# Side-chain substitutions in a nanobody against an excisionase-family DNA-binding protein

Acidic side chains are costly to bury, and this site placed several of them beside exposed hydrophobic residues and a loop carrying positive charge. A binder had to cover that mixed surface without leaving polar groups stranded. The target was an excisionase-family DNA-binding domain-containing protein from Paenibacillaceae, and the sequence used may represent just one domain of it.

Target sequence: MINTNQGQIIKRNMLTFTEAWEDVFEKSISKDKLYAEVRSGRIPHTKIGSKIIFRRDTLEAWFQQQENVNHRVE

Starting nanobody: QVQLVESGGGLVQAEGSLRLSCLVSGDTSSYRSMGWYRQAPGKQREFVARIYRDGSTFYADSVRGRFTISKDNSKKTLYLQMGSLQPEDTAVYYCRLGLSSRYWGQGTQVTVSS

Nothing was tested at the bench, and all structures and changes in binding described here are model predictions. Residues are numbered sequentially along each chain, without an antibody numbering scheme.

In the starting model, the binder's CDR2 ran along target loop residues Q8 to K11, while its CDR3 reached target V24, E60, F63 and E67. Each variant was made from the best design so far and compared with it.

## Y to R at position 52 and L to I at position 99

Computed binding went down sharply with this pair. In CDR2, binder Y52 had rested against target K11 and hydrogen-bonded to target R56, while L99 in CDR3 had touched target V24 and E60. The variant could not be placed reliably on the target. An arginine beside two basic residues may have been repelled, but the effects of the two substitutions could not be separated.

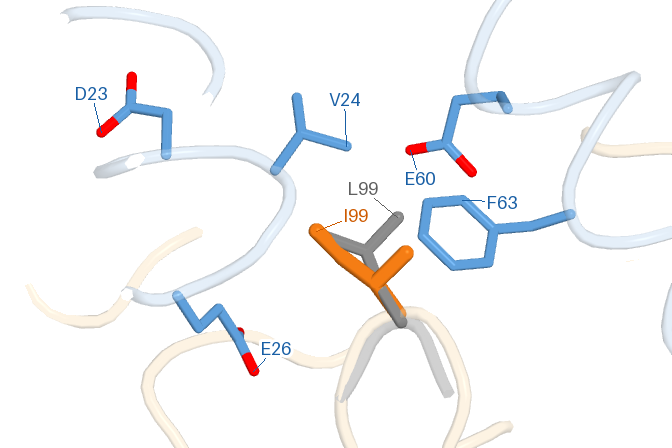
L to I at position 99, laid onto the earlier design's pose near target V24, E60 and F63, with the old side chain gray, the new one orange and target residues blue. Only one of the repeated predictions is pictured each time, with dashes for its possible hydrogen bonds; some don't hold up in repeat predictions, and the text doesn't count them.

## S to I at position 56 and S to R at position 100

This variant scored far below the starting design in predicted binding. Binder S56 in CDR2 had lain against target I9 and K11, and S100 in CDR3 against target F63. Both substitutions added considerable bulk where a small residue had fitted, and no dependable pose emerged to show whether either caused crowding.

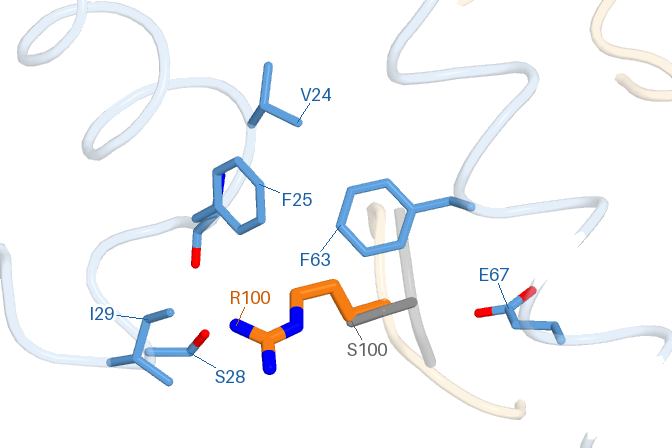
S to R at position 100, laid onto the earlier design's pose near target F25, F63 and E67.

## S to F at position 56

With phenylalanine here, computed binding went down. The serine's contacts with target I9 and K11 gave way to an uncertain pose. Its neighbor, binder T57, formed backbone hydrogen bonds with those same target residues, so a large ring might have disturbed the close approach of the two chains.

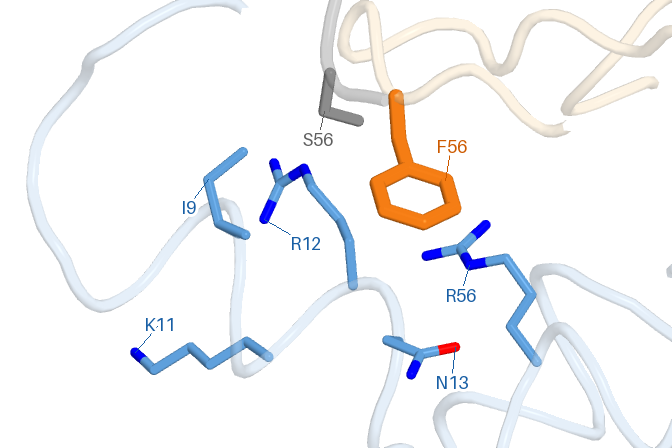
S to F at position 56, with target I9, K11 and R56.

## S to I at position 56

Isoleucine alone drove computed binding far down. Again there was no reliable pose, although a hydrophobic side chain might have seemed a natural partner for target I9. Isoleucine is smaller than phenylalanine yet fared worse, which suggested that branching near the backbone mattered as well as size. This substitution was also sufficient to produce a large loss without arginine at binder position 100.

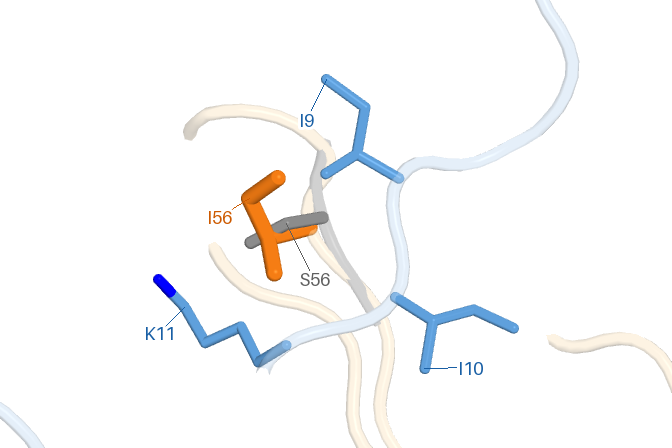
S to I at position 56, laid onto the earlier design's pose beside target I9, I10 and K11.

## L to E at position 99 and S to T at position 100

Computed binding went up substantially, and both substitutions were carried forward. Binder E99 kept the leucine's contact with target V24, added contact with target E26 and made a backbone hydrogen bond to it. Binder T100 retained target F63, reached F25, and bonded to E26 through both backbone and side chain. In CDR2, binder F58 also gained contact with target K11.

Threonine offers a methyl group for aromatic neighbors and a hydroxyl for a polar one, which plausibly suited this spot, though neither substitution was tested alone. The gain came despite binder E99 lying near the like charge of target E60.

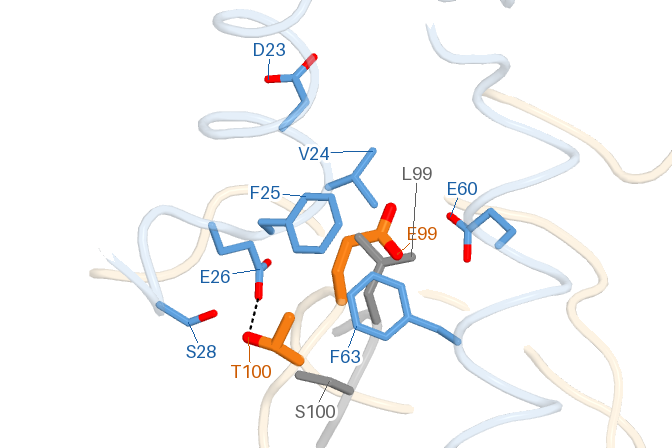
L to E at position 99 and S to T at position 100, with target V24, F25, E26, E60 and F63.

## F to S at position 58

The serine variant fell far below the best design so far in computed binding. The ring of binder F58 had spanned target K11, N13, R56 and D57, and without it the model found no convincing pose. Although these target residues are polar, their carbon portions can support an aromatic ring, and serine was probably too small to cover them.

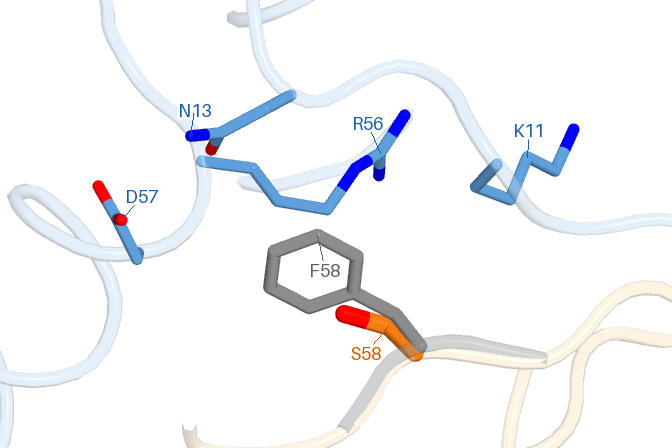
F to S at position 58, laid onto the earlier design's pose among target K11, N13, R56 and D57.

## S to F at position 33 and T to H at position 100

Together these sent computed binding steeply down. Binder S33 in CDR1 had only grazed target E26, whereas T100 had hydrogen-bonded to it and nestled against target F25 and F63. The variant's placement was unreliable. Either new ring could have crowded the region around target E26.

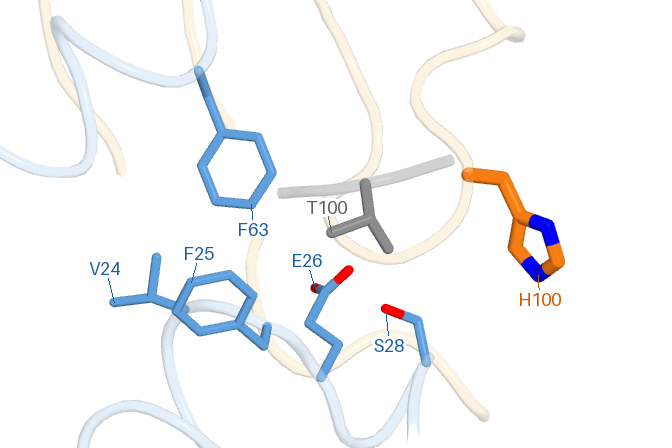
T to H at position 100, laid onto the earlier design's pose near target F25, E26 and F63.

## E to I at position 99

Computed binding went up, and this variant became the best design so far. Binder I99 preserved the contacts with target V24 and E26, including the backbone hydrogen bond, and added contact with target F63. The like-charge pairing with target E60 disappeared. Better hydrophobic packing and relief of repulsion were both plausible causes. Isoleucine had also been present in the poorly scoring R52 variant, which cast suspicion on that arginine, although binder position 100 then held serine.

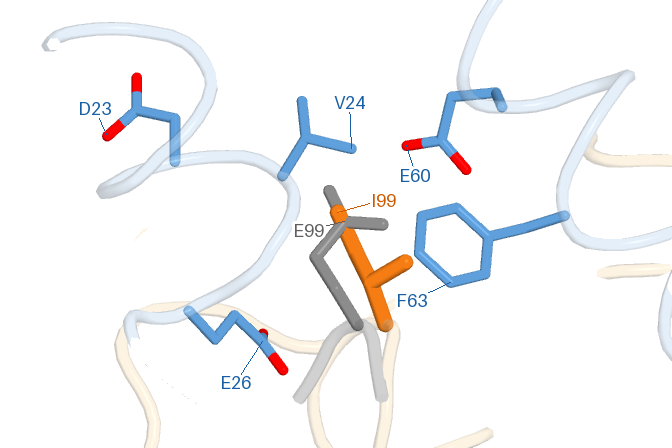
E to I at position 99, with target V24, E26, E60 and F63.

## F to Y at position 58 and T to L at position 100

In predicted binding, the pair scored well below the best design so far. Binder Y58 kept the phenylalanine's contacts and added a hydrogen bond to target N13. Binder L100 still touched target F25 and F63 and kept its backbone bond to E26, but lost the side-chain bond. The missing hydroxyl was a possible cause, though a cost from the tyrosine could not be excluded.

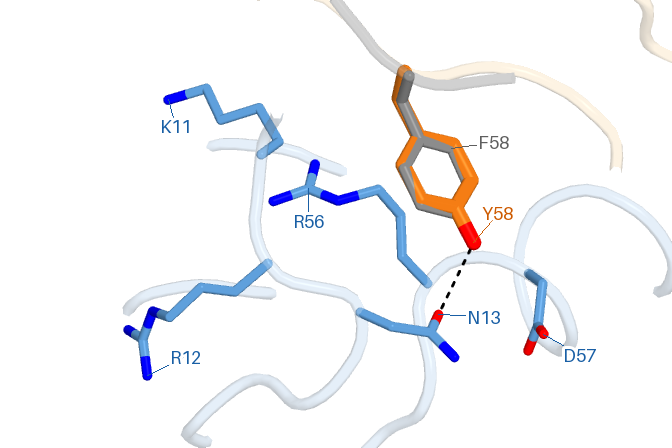
F to Y at position 58, with target K11, N13, R56 and D57.

## R to H at position 96

Histidine brought computed binding down. Binder R96 in CDR3 had formed a salt bridge with target E67, while H96, shorter and mostly uncharged, made no lasting contact. A new hydrogen bond between binder framework residue Y37 and target E60 apparently did not compensate.

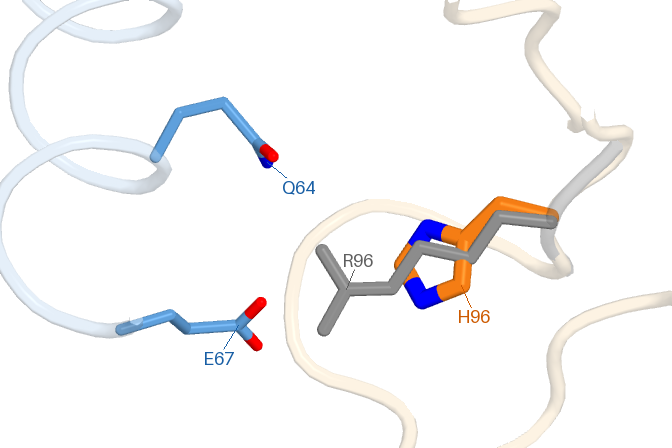
R to H at position 96, with target Q64 and E67.

## D to Q at position 54

Computed binding went down markedly after this substitution in CDR2. Binder D54 had only brushed target K11, and the variant had no trustworthy pose. So light a contact did not explain the size of the loss. The aspartate may have attracted the lysine from a distance or helped shape the CDR2 turn.

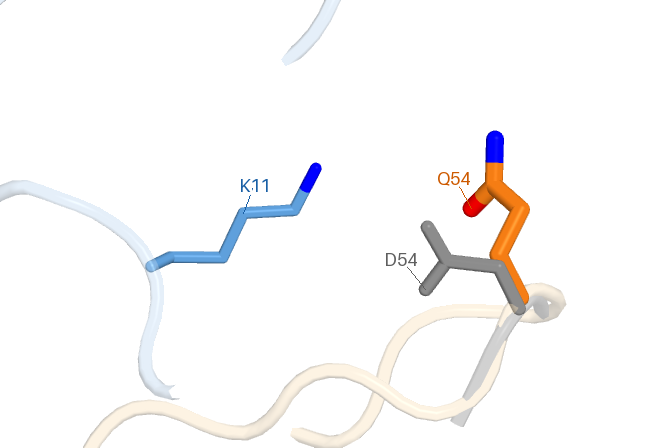
D to Q at position 54, laid onto the earlier design's pose near target K11.

## S to I at position 56, alongside I99 and T100

In this background too, isoleucine scored far below serine in computed binding. The contacts of binder S56 with target I9 and K11 were replaced by an uncertain pose. The altered CDR3 thus did not rescue what appeared to be a poor local fit in CDR2.

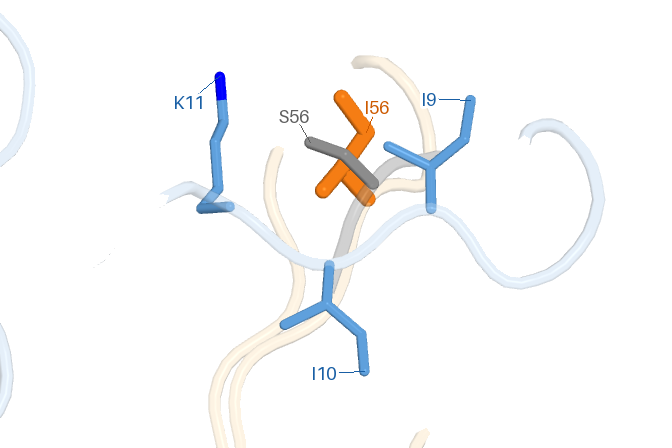
S to I at position 56, with target I9, I10 and K11.

## G to R at position 55

Computed binding stayed essentially level, and the substitution was not retained. Binder G55 in CDR2 had made marginal contact with target Q8, and R55 made no persistent contact at all. The arginine probably pointed into solvent, where its size and charge mattered little.

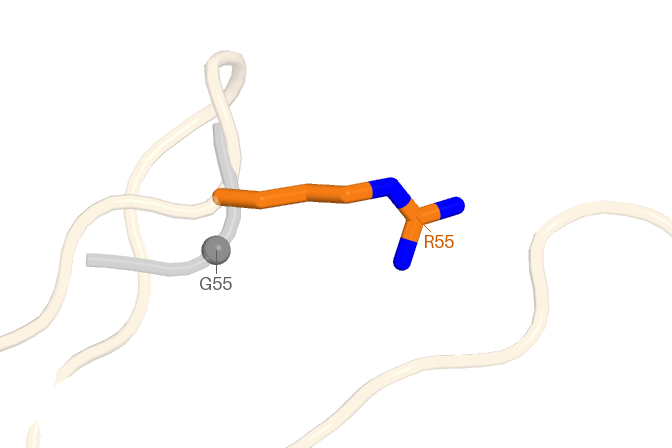
G to R at position 55, with no target residue close enough to be drawn.

## R to L at position 96 and T to S at position 100

This combination took computed binding far down. Binder L96 lost the salt bridge to target E67. Binder S100 still touched target F63 and now hydrogen-bonded to E67, but gave up F25 and both bonds to E26. Elsewhere, binder R32 gained contact with target E26, and binder Y37 bonded to target E60. The loss exceeded that with H96, consistent with a cost at both positions, although leucine was not tested alone.

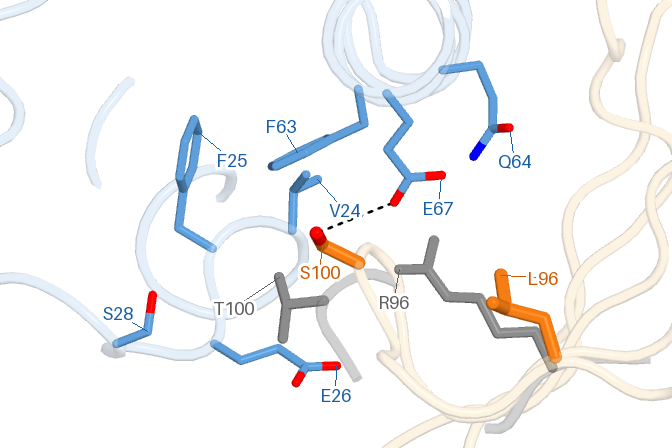
R to L at position 96 and T to S at position 100, with target F25, E26, F63 and E67.

## G to H at position 98

The histidine variant scored far below the best design so far in predicted binding. Binder G98 in CDR3 had scarcely reached target E26, whereas H98 pressed against it and formed a hydrogen bond. Binder R32 also gained contact with target E26, and binder I99 with target E60. However, I99 lost its backbone bond to target E26, while binder Y52 and F58 lost contact with target D23 and K11, respectively. The added side chain seemed to gain a local bond by shifting the wider interface.

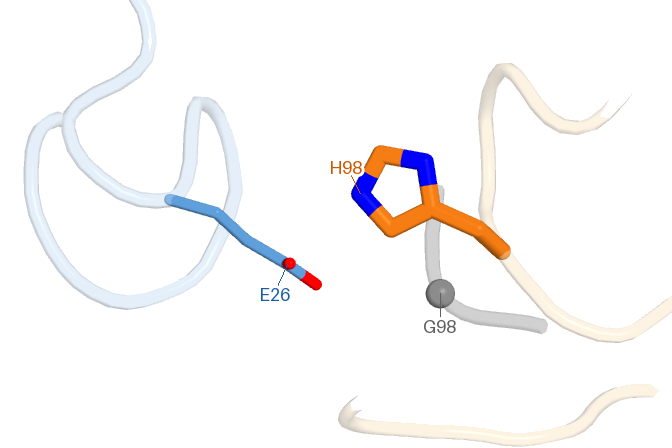
G to H at position 98, with target E26.

## Y to M at position 31 and F to V at position 58

A large drop in computed binding followed these substitutions. Binder Y31 in CDR1 had leaned on target E26, and F58 had covered target K11, N13, R56 and D57. No reliable pose remained. The result echoed the loss with serine at position 58, but the methionine may also have contributed.

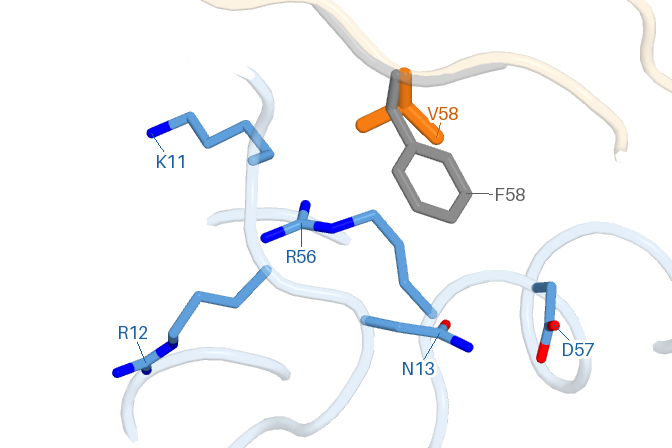
F to V at position 58, laid onto the earlier design's pose among target K11, N13, R56 and D57.

## The resulting design and what the target favored

The best design overall carried L to I at position 99 and S to T at position 100. Its computed binding was far above that of the start, and its interface was predicted with moderate confidence.

Final nanobody: QVQLVESGGGLVQAEGSLRLSCLVSGDTSSYRSMGWYRQAPGKQREFVARIYRDGSTFYADSVRGRFTISKDNSKKTLYLQMGSLQPEDTAVYYCRLGITSRYWGQGTQVTVSS

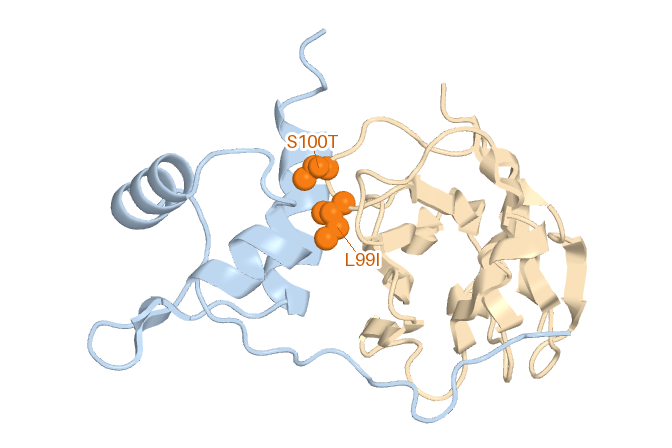
The whole final complex, with the target pale blue, the binder pale orange and the side chains that differ from the start shown as orange spheres.

The predictions favored a CDR3 with hydrophobic I99 against target V24 and F63, followed by T100, which combined contact with target F25 and F63 with hydrogen bonds to E26. They also favored a long, positive side chain at binder position 96 to reach target E67. Binder R32, R45 and R50 paired with target D23, E67 and E60, respectively, but were never varied.

In CDR2, the predictions favored small S56 beside the backbone pairing of T57, aromatic F58 across target K11, N13, R56 and D57, and retention of D54 and, less certainly, Y52. Binder position 55 tolerated arginine without benefit. The changes to avoid were added bulk at binder positions 56 and 98, loss of the ring at 58, loss of the arginine at 96, and an acidic residue at 99 in place of isoleucine. An extra hydrogen bond did not improve predicted binding in variants that also gave up established contacts.